Client: The target is a CoA-binding domain-containing protein from Pseudonocardiaceae.

Target sequence: MSDTATAERVLSEASTIAVVGLSRDPAKSAHSVPAAMQSAGFRVIPVHPSADVLLGERVYRSLADIPEHVDIVDVFRPSGEAAAVARDAAAIGATALWLQQGIISEEARTIAAEAGMDYVEDQCIAVVRALAGITR

Starting binder: QTENEPLSEEDAKILVRKAGLNPDDYDINADIPPVKVKDKKYYTVFAYPKGSDNYKDVIMITLRMTKSDFQ

Co-folded model of the target and the binder:
Amino acid sequence: MSDTATAERVLSEASTIAVVGLSRDPAKSAHSVPAAMQSAGFRVIPVHPSADVLLGERVYRSLADIPEHVDIVDVFRPSGEAAAVARDAAAIGATALWLQQGIISEEARTIAAEAGMDYVEDQCIAVVRALAGITR
Amino acid sequence: QTENEPLSEEDAKILVRKAGLNPDDYDINADIPPVKVKDKKYYTVFAYPKGSDNYKDVIMITLRMTKSDFQ
Repeated sequence: MSDTATAERVLSEASTIAVVGLSRDPAKSAHSVPAAMQSAGFRVIPVHPSADVLLGERVYRSLADIPEHVDIVDVFRPSGEAAAVARDAAAIGATALWLQQGIISEEARTIAAEAGMDYVEDQCIAVVRALAGITR
Repeated sequence: QTENEPLSEEDAKILVRKAGLNPDDYDINADIPPVKVKDKKYYTVFAYPKGSDNYKDVIMITLRMTKSDFQ
């Protein structure tokens, strides 16, 4: 399955997205992308080390603290941190790991494969949604 | 290594106009590099109505653009 087809399928099957590295700053894609996904009807769960509320949602300190199933773990962290996030996503039984545009990690890919998670890298989830016409 | 450049402020305004909006009414975020699907290049901006602090008012615009669009 092509990278585009995989990304579209993963997104078409998902409703709940945990966003690791969601930014407070609306000038950043790490804020605007999750905001756009929320506006499209997806359940967005922010993960952030110190913020209490982002996008009107309660913020969790870690993926492990999230009390509900997560379909996609969407990552806005540097490539060198992606493997640690992949391990955390695997530990909570997330369906897919999604590394945003510019974020690439062979180690994260291997972790996702070994855990049976779908894996997307170097793609913007909001752009994939818009081009595929996916809403919730 | 990918050579991606975000749209300039001027080019982001062109995209906003192409979507049928007046760019003077919005704060525009063009932080996302373009994407290429097959031979077509798509550009994305986020437009926030000026005077709004509500994240729900964000408008995401993704359009196919060519060199002639940026005249």

Consultant: All structures and effects here are computed, from predicted complexes assessed at their interface, and none is measured.

Client: What does Y48F, on the binder's third strand, do?

Consultant: Predicted affinity falls sharply. Y48 rests against the target's P26 and hydrogen-bonds to its S32, whereas the F48 variant has no reliable placement on the target. Phenylalanine keeps the ring but lacks the hydroxyl, which suggests that the polar tip matters.

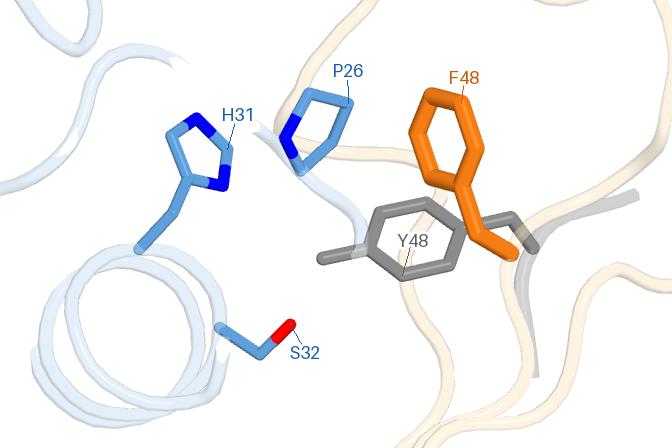
Y48F beside target residues P26, H31 and S32, with the old side chain gray, the new one orange and the target's residues blue. Only one of the repeated predictions is pictured each time, with dashes for its possible hydrogen bonds; the discussion ignores those that don't recur across predictions.

Client: What about N29D on the first strand, with D31E in the following loop?

Consultant: Predicted binding is improved, and this becomes the working design. Binder residue 29 still touches the target's A27 and bonds to its S32, but trades hydrogen bonds to the backbone of P26 and A27 for one to that of S29. E31 keeps its predecessor's bond to the target's S29 backbone, adds another to that serine and forms a salt bridge with the target's K28. Glutamate's longer reach may help, though either mutation could be responsible.

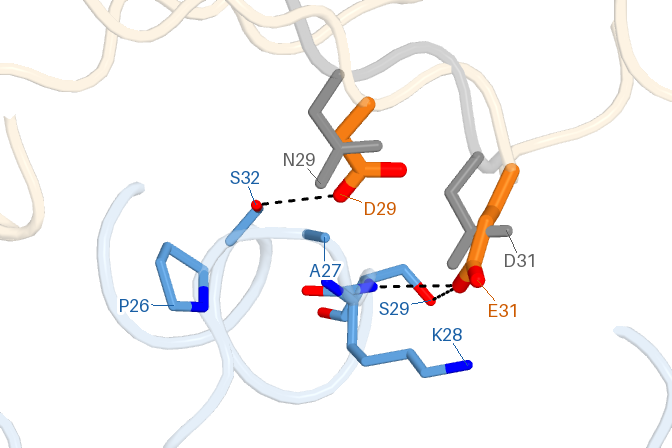
N29D and D31E with target residues P26, A27, K28, S29 and S32.

Client: From there, how does Y48K fare with the loop mutation D53N?

Consultant: Predicted affinity is much lower, and the model cannot place the binder with confidence. In the working design, Y48 lies against the target's P26, H31 and S32, hydrogen-bonding to the latter two. A flexible, charged lysine probably replaces that ring poorly. Binder D53 has no stable contact, but its part cannot be separated out.

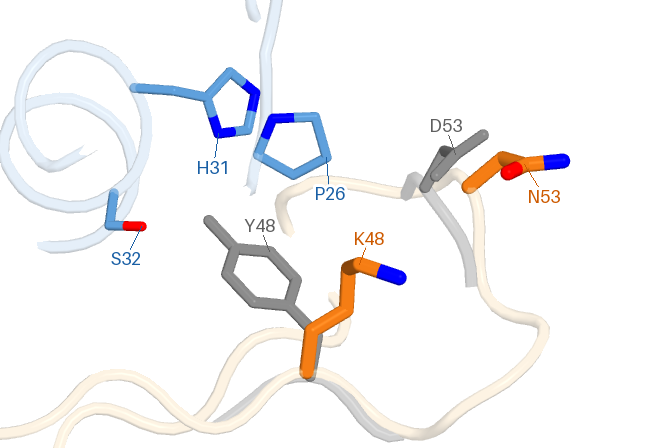
Y48K and D53N laid onto the earlier pose, with target residues P26, H31 and S32.

Client: And K56R, in a binder loop?

Consultant: It is computed to be strongly unfavorable. K56 has no lasting contact with the target and arginine keeps its charge, yet no dependable complex emerges. The contacts do not explain this.

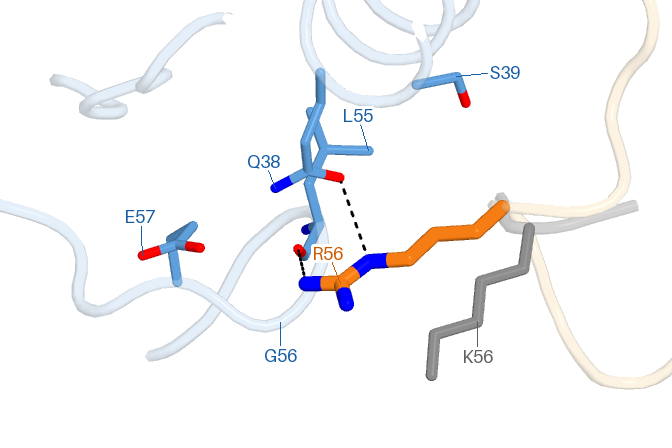
K56R near target residues Q38, S39, L55, G56 and E57.

Client: What happens when E31Y is combined with Y48F?

Consultant: Predicted binding is greatly reduced, with no settled pose. Tyrosine cannot reproduce E31's salt bridge to the target's K28, and F48 lacks the hydroxyl for bonding to its H31 and S32. Y48F is damaging alone in the starting design, so this says little about E31Y itself.

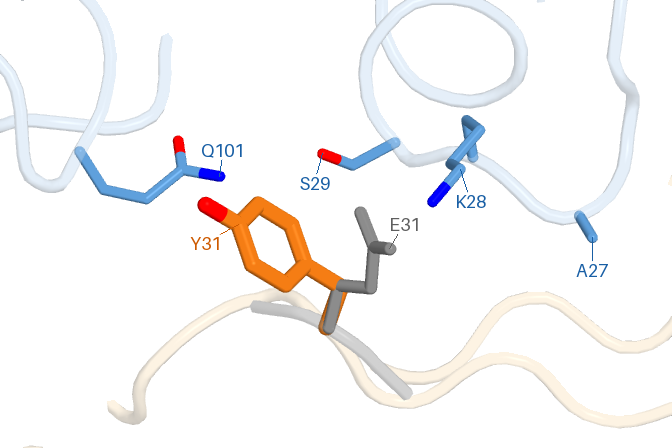
E31Y laid onto the earlier pose, with target residues A27, K28, S29 and Q101.

Client: How about the neighboring loop mutations E31D and I32N?

Consultant: Predicted affinity decreases steeply, and the binder's position becomes uncertain. Aspartate keeps the charge but may be too short for the target's K28, as it makes no such bridge in the starting design. Asparagine replaces an isoleucine that touches the target's S29 and C124. Either change could contribute.

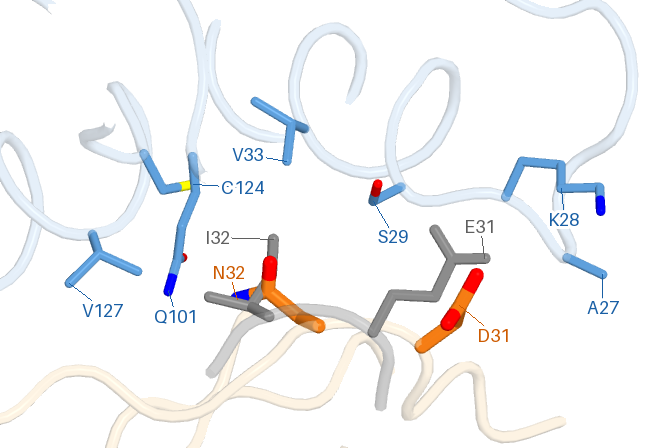
E31D and I32N with target residues including K28, S29, Q101 and C124.

Client: What comes of D29N with D53L?

Consultant: The pair is computed to be highly unfavorable, yielding no trustworthy pose. D29 hydrogen-bonds to the target's S29 backbone and S32, and a neutral amide may accept those bonds less well. However, the starting design does dock with N29, and exchanging the binder's D53 for a hydrophobic residue may also matter.

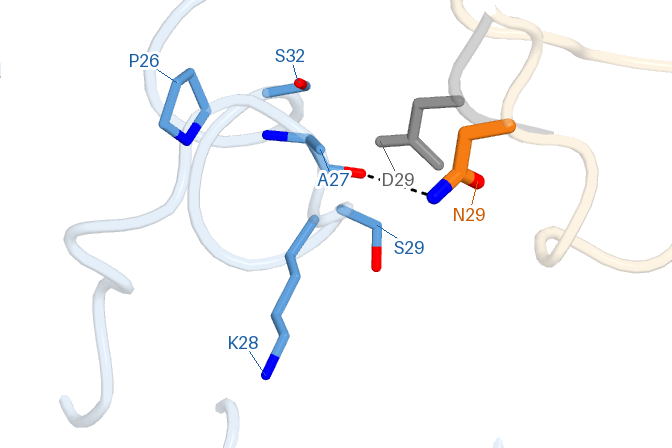
D29N with target residues P26, A27, K28, S29 and S32.

Client: And F46Y on the third strand, together with Y55I in a loop?

Consultant: Predicted affinity drops a long way, and the binder docks differently. F46 sits against the target's S32, V33 and A36, while Y55 touches its L55 and G56 and bonds to the L55 backbone. In the new pose, Y46 lies by the target's A126, V127 and A130, bonding to the A126 backbone, and I55 meets its V127, V128 and L131. These contacts apparently do not compensate for the original arrangement.

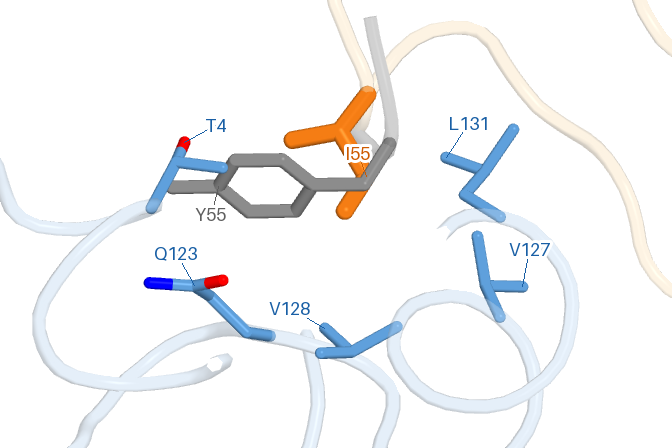
Y55I with the old binder laid onto the new pose, near target residues T4, V127, V128 and L131.

Client: What does the round with P33I and Y42W show?

Consultant: Predicted binding is severely reduced, and no convincing complex forms. The binder's P33 touches the target's Q101, and its third-strand Y42 touches L131. Losing proline may loosen the loop, or tryptophan may be too bulky; this round cannot distinguish them.

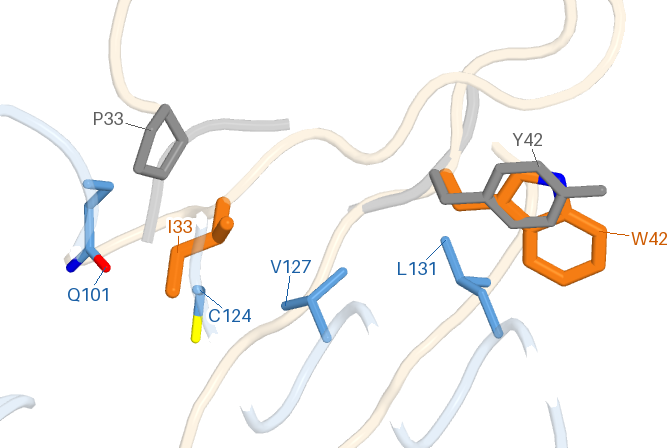
P33I and Y42W laid onto the earlier pose, with target residues Q101, C124, V127 and L131.

Client: What about Y48L alone?

Consultant: Predicted affinity is far lower, with the docking left unresolved. Leucine offers neither a flat ring for the target's P26 nor a hydroxyl for its H31 and S32. Together with the phenylalanine result, this suggests that hydrophobic bulk is insufficient here.

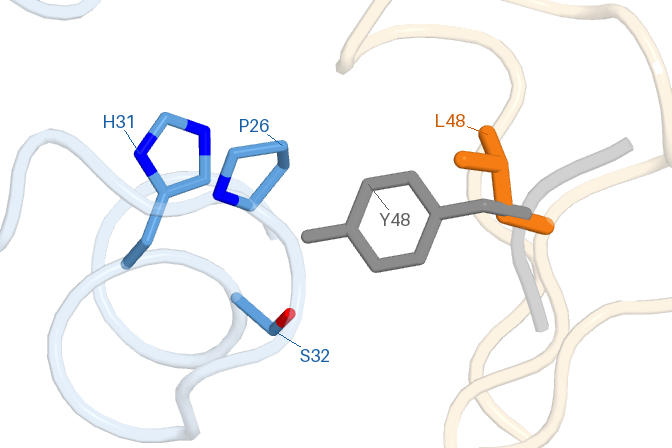
Y48L with target residues P26, H31 and S32.

Client: And D29Y by itself?

Consultant: Predicted affinity falls heavily, and the binder finds no clear placement. The compact D29 carboxylate sits by the target's A27 and bonds to its S29 backbone and S32. A large neutral ring probably cannot match that geometry.

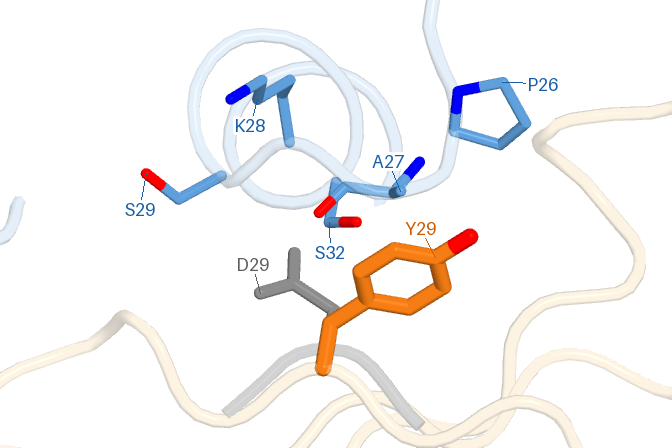
D29Y laid onto the earlier pose, with target residues P26, A27, K28, S29 and S32.

Client: How do D29L and P33E do together?

Consultant: They are computed to be very unfavorable, again without a reliable pose. Leucine is near aspartate in size, but its side chain cannot hydrogen-bond to the target's S29 or S32. P33E also replaces the rigid proline beside the target's Q101, so the cause remains ambiguous.

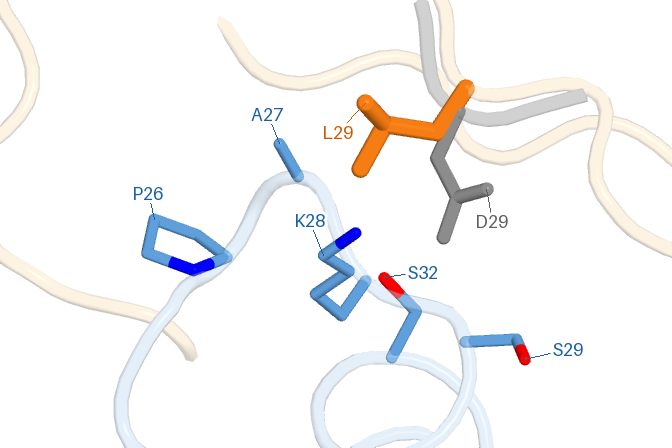
D29L laid onto the earlier pose, with target residues P26, A27, K28, S29 and S32.

Client: What about V35S and V37Y, on the second strand?

Consultant: Predicted affinity rises, and both join the working design. V35 touches the target's V127, whereas S35 hydrogen-bonds to its Q101, as the backbone of binder P33 and P34 now does too. V37 only grazes the target's L131, but the longer Y37 lies against L131 and T4 and bonds to E8. Binder K38 also reaches that T4. Both new side chains plausibly contribute by finding polar partners.

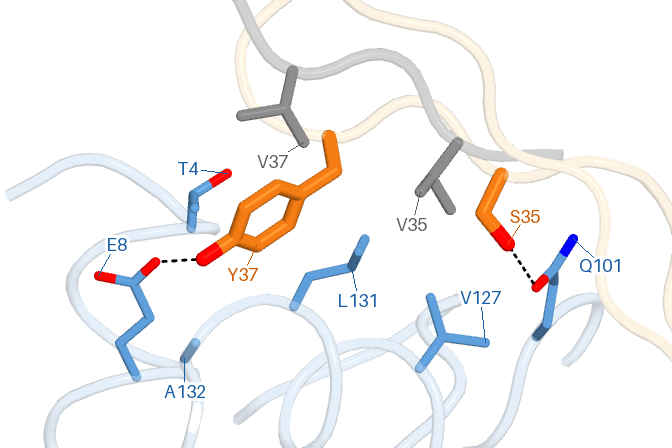
V35S and V37Y with target residues including T4, E8, Q101, V127 and L131.

Client: On that design, what do D29Y and F46I do?

Consultant: Predicted binding is reduced by a wide margin. Y29 touches only the target's A27, losing aspartate's hydrogen bonds, and I46 keeps the target's S32 but loses V33 and A36. The E31 salt bridge and Y48's bond to the target's S32 also disappear, suggesting that the disturbance spreads.

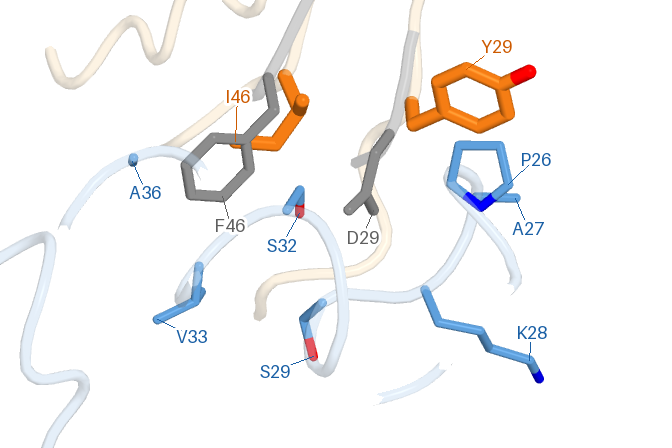
D29Y and F46I with target residues including A27, S29, S32, V33 and A36.

Client: And the reversions D29N and S35V?

Consultant: Predicted affinity decreases. N29 bonds to the target's A27 backbone in place of S29 and S32, and E31 loses its salt bridge. V35 returns to the target's V127, while the hydrogen bonds from binder residues 33 to 35 to its Q101 vanish. Some nonpolar contacts appear, but they seem not to repay the polar losses.

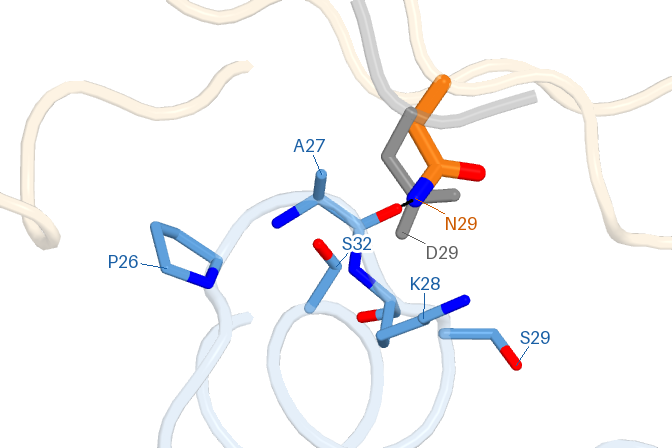
D29N with target residues P26, A27, K28, S29 and S32.

Client: What does F46L do alone?

Consultant: Predicted affinity is substantially lower. Like isoleucine, leucine reaches the target's S32 but misses V33 and A36. Binder D29 also loses contacts with the target's A27, K28 and S29, although E31 and I32 gain some nearby. Phenylalanine's broad ring appears necessary to span this helical surface.

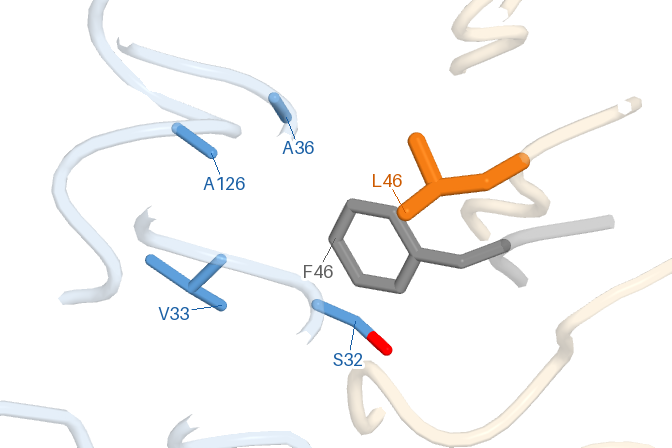
F46L with target residues S32, V33, A36 and A126.

Client: And D29S?

Consultant: Predicted binding is markedly reduced. The new serine touches the target's A27 and bonds to its backbone, but lacks aspartate's bonds to the target's S29 and S32. Being small and polar seems insufficient without the carboxylate's reach and charge.

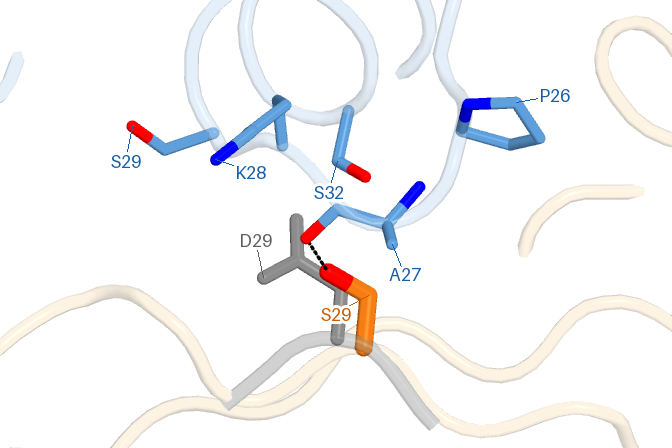
D29S with target residues P26, A27, K28, S29 and S32.

Client: How does the loop mutation I32Q fare?

Consultant: Predicted affinity increases, and the working design takes it up. Glutamine preserves isoleucine's contact with the target's C124 and adds a hydrogen bond to its Q101, although binder T44 no longer touches the target's V127. The new bond likely explains the gain. Asparagine, tried only alongside E31D, may be too short to do the same.

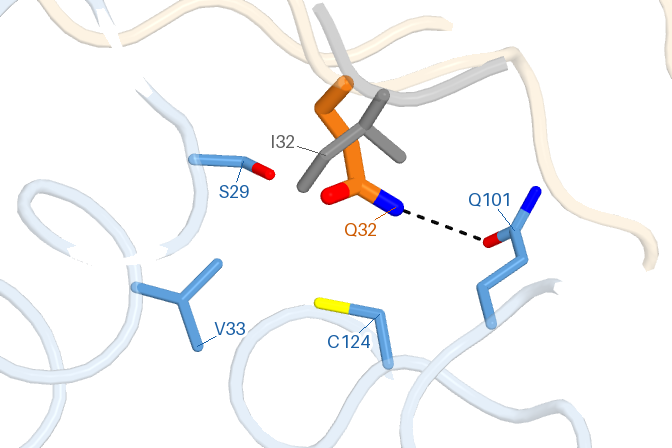
I32Q with target residues S29, V33, Q101 and C124.

Client: Which design comes out best overall?

Consultant: The one carrying N29D, D31E, I32Q, V35S and V37Y. Its predicted affinity is far higher than the starting design's, and its interface is modelled with confidence.

Final sequence: QTENEPLSEEDAKILVRKAGLNPDDYDIDAEQPPSKYKDKKYYTVFAYPKGSDNYKDVIMITLRMTKSDFQ

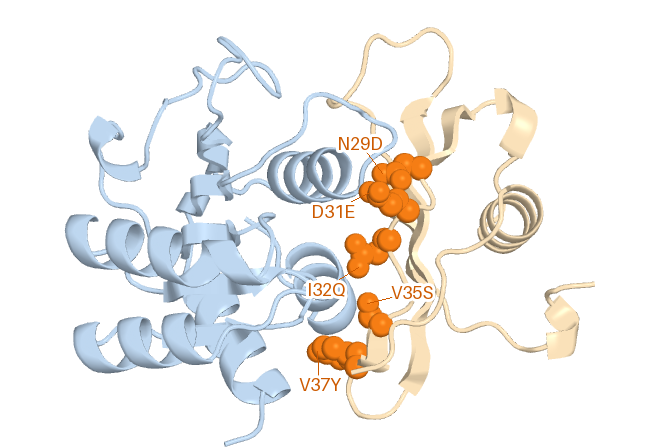
The whole final complex, with the target pale blue, the binder pale orange and side chains that differ from the start as orange spheres.

Client: So what does this target want from a binder?

Consultant: The predictions favor a hydrophobic center bordered by well-placed polar groups. Centrally, binder F46 covers the target's S32, V33 and A36, and Y48 supplies a ring and hydroxyl for its P26, H31 and S32. The binder's Y42, Y55, V58, M60 and T62 add contacts, though none is tested alone.

At the target's stretch from A27 to S32, the predictions favor aspartate at binder position 29 and glutamate at 31, the latter reaching K28. For the target's Q101 they favor hydrogen-bonding partners, Q32 and S35. Binder Y37 pairs a ring against the target's L131 with a hydroxyl toward its E8, which binder K38 also engages through a salt bridge.

They disfavor aliphatic side chains at binder position 46, losing tyrosine at 48, and neutral replacements at 29. Even the conservative K56R is computed to be costly, so a position without steady contacts is not necessarily free to change.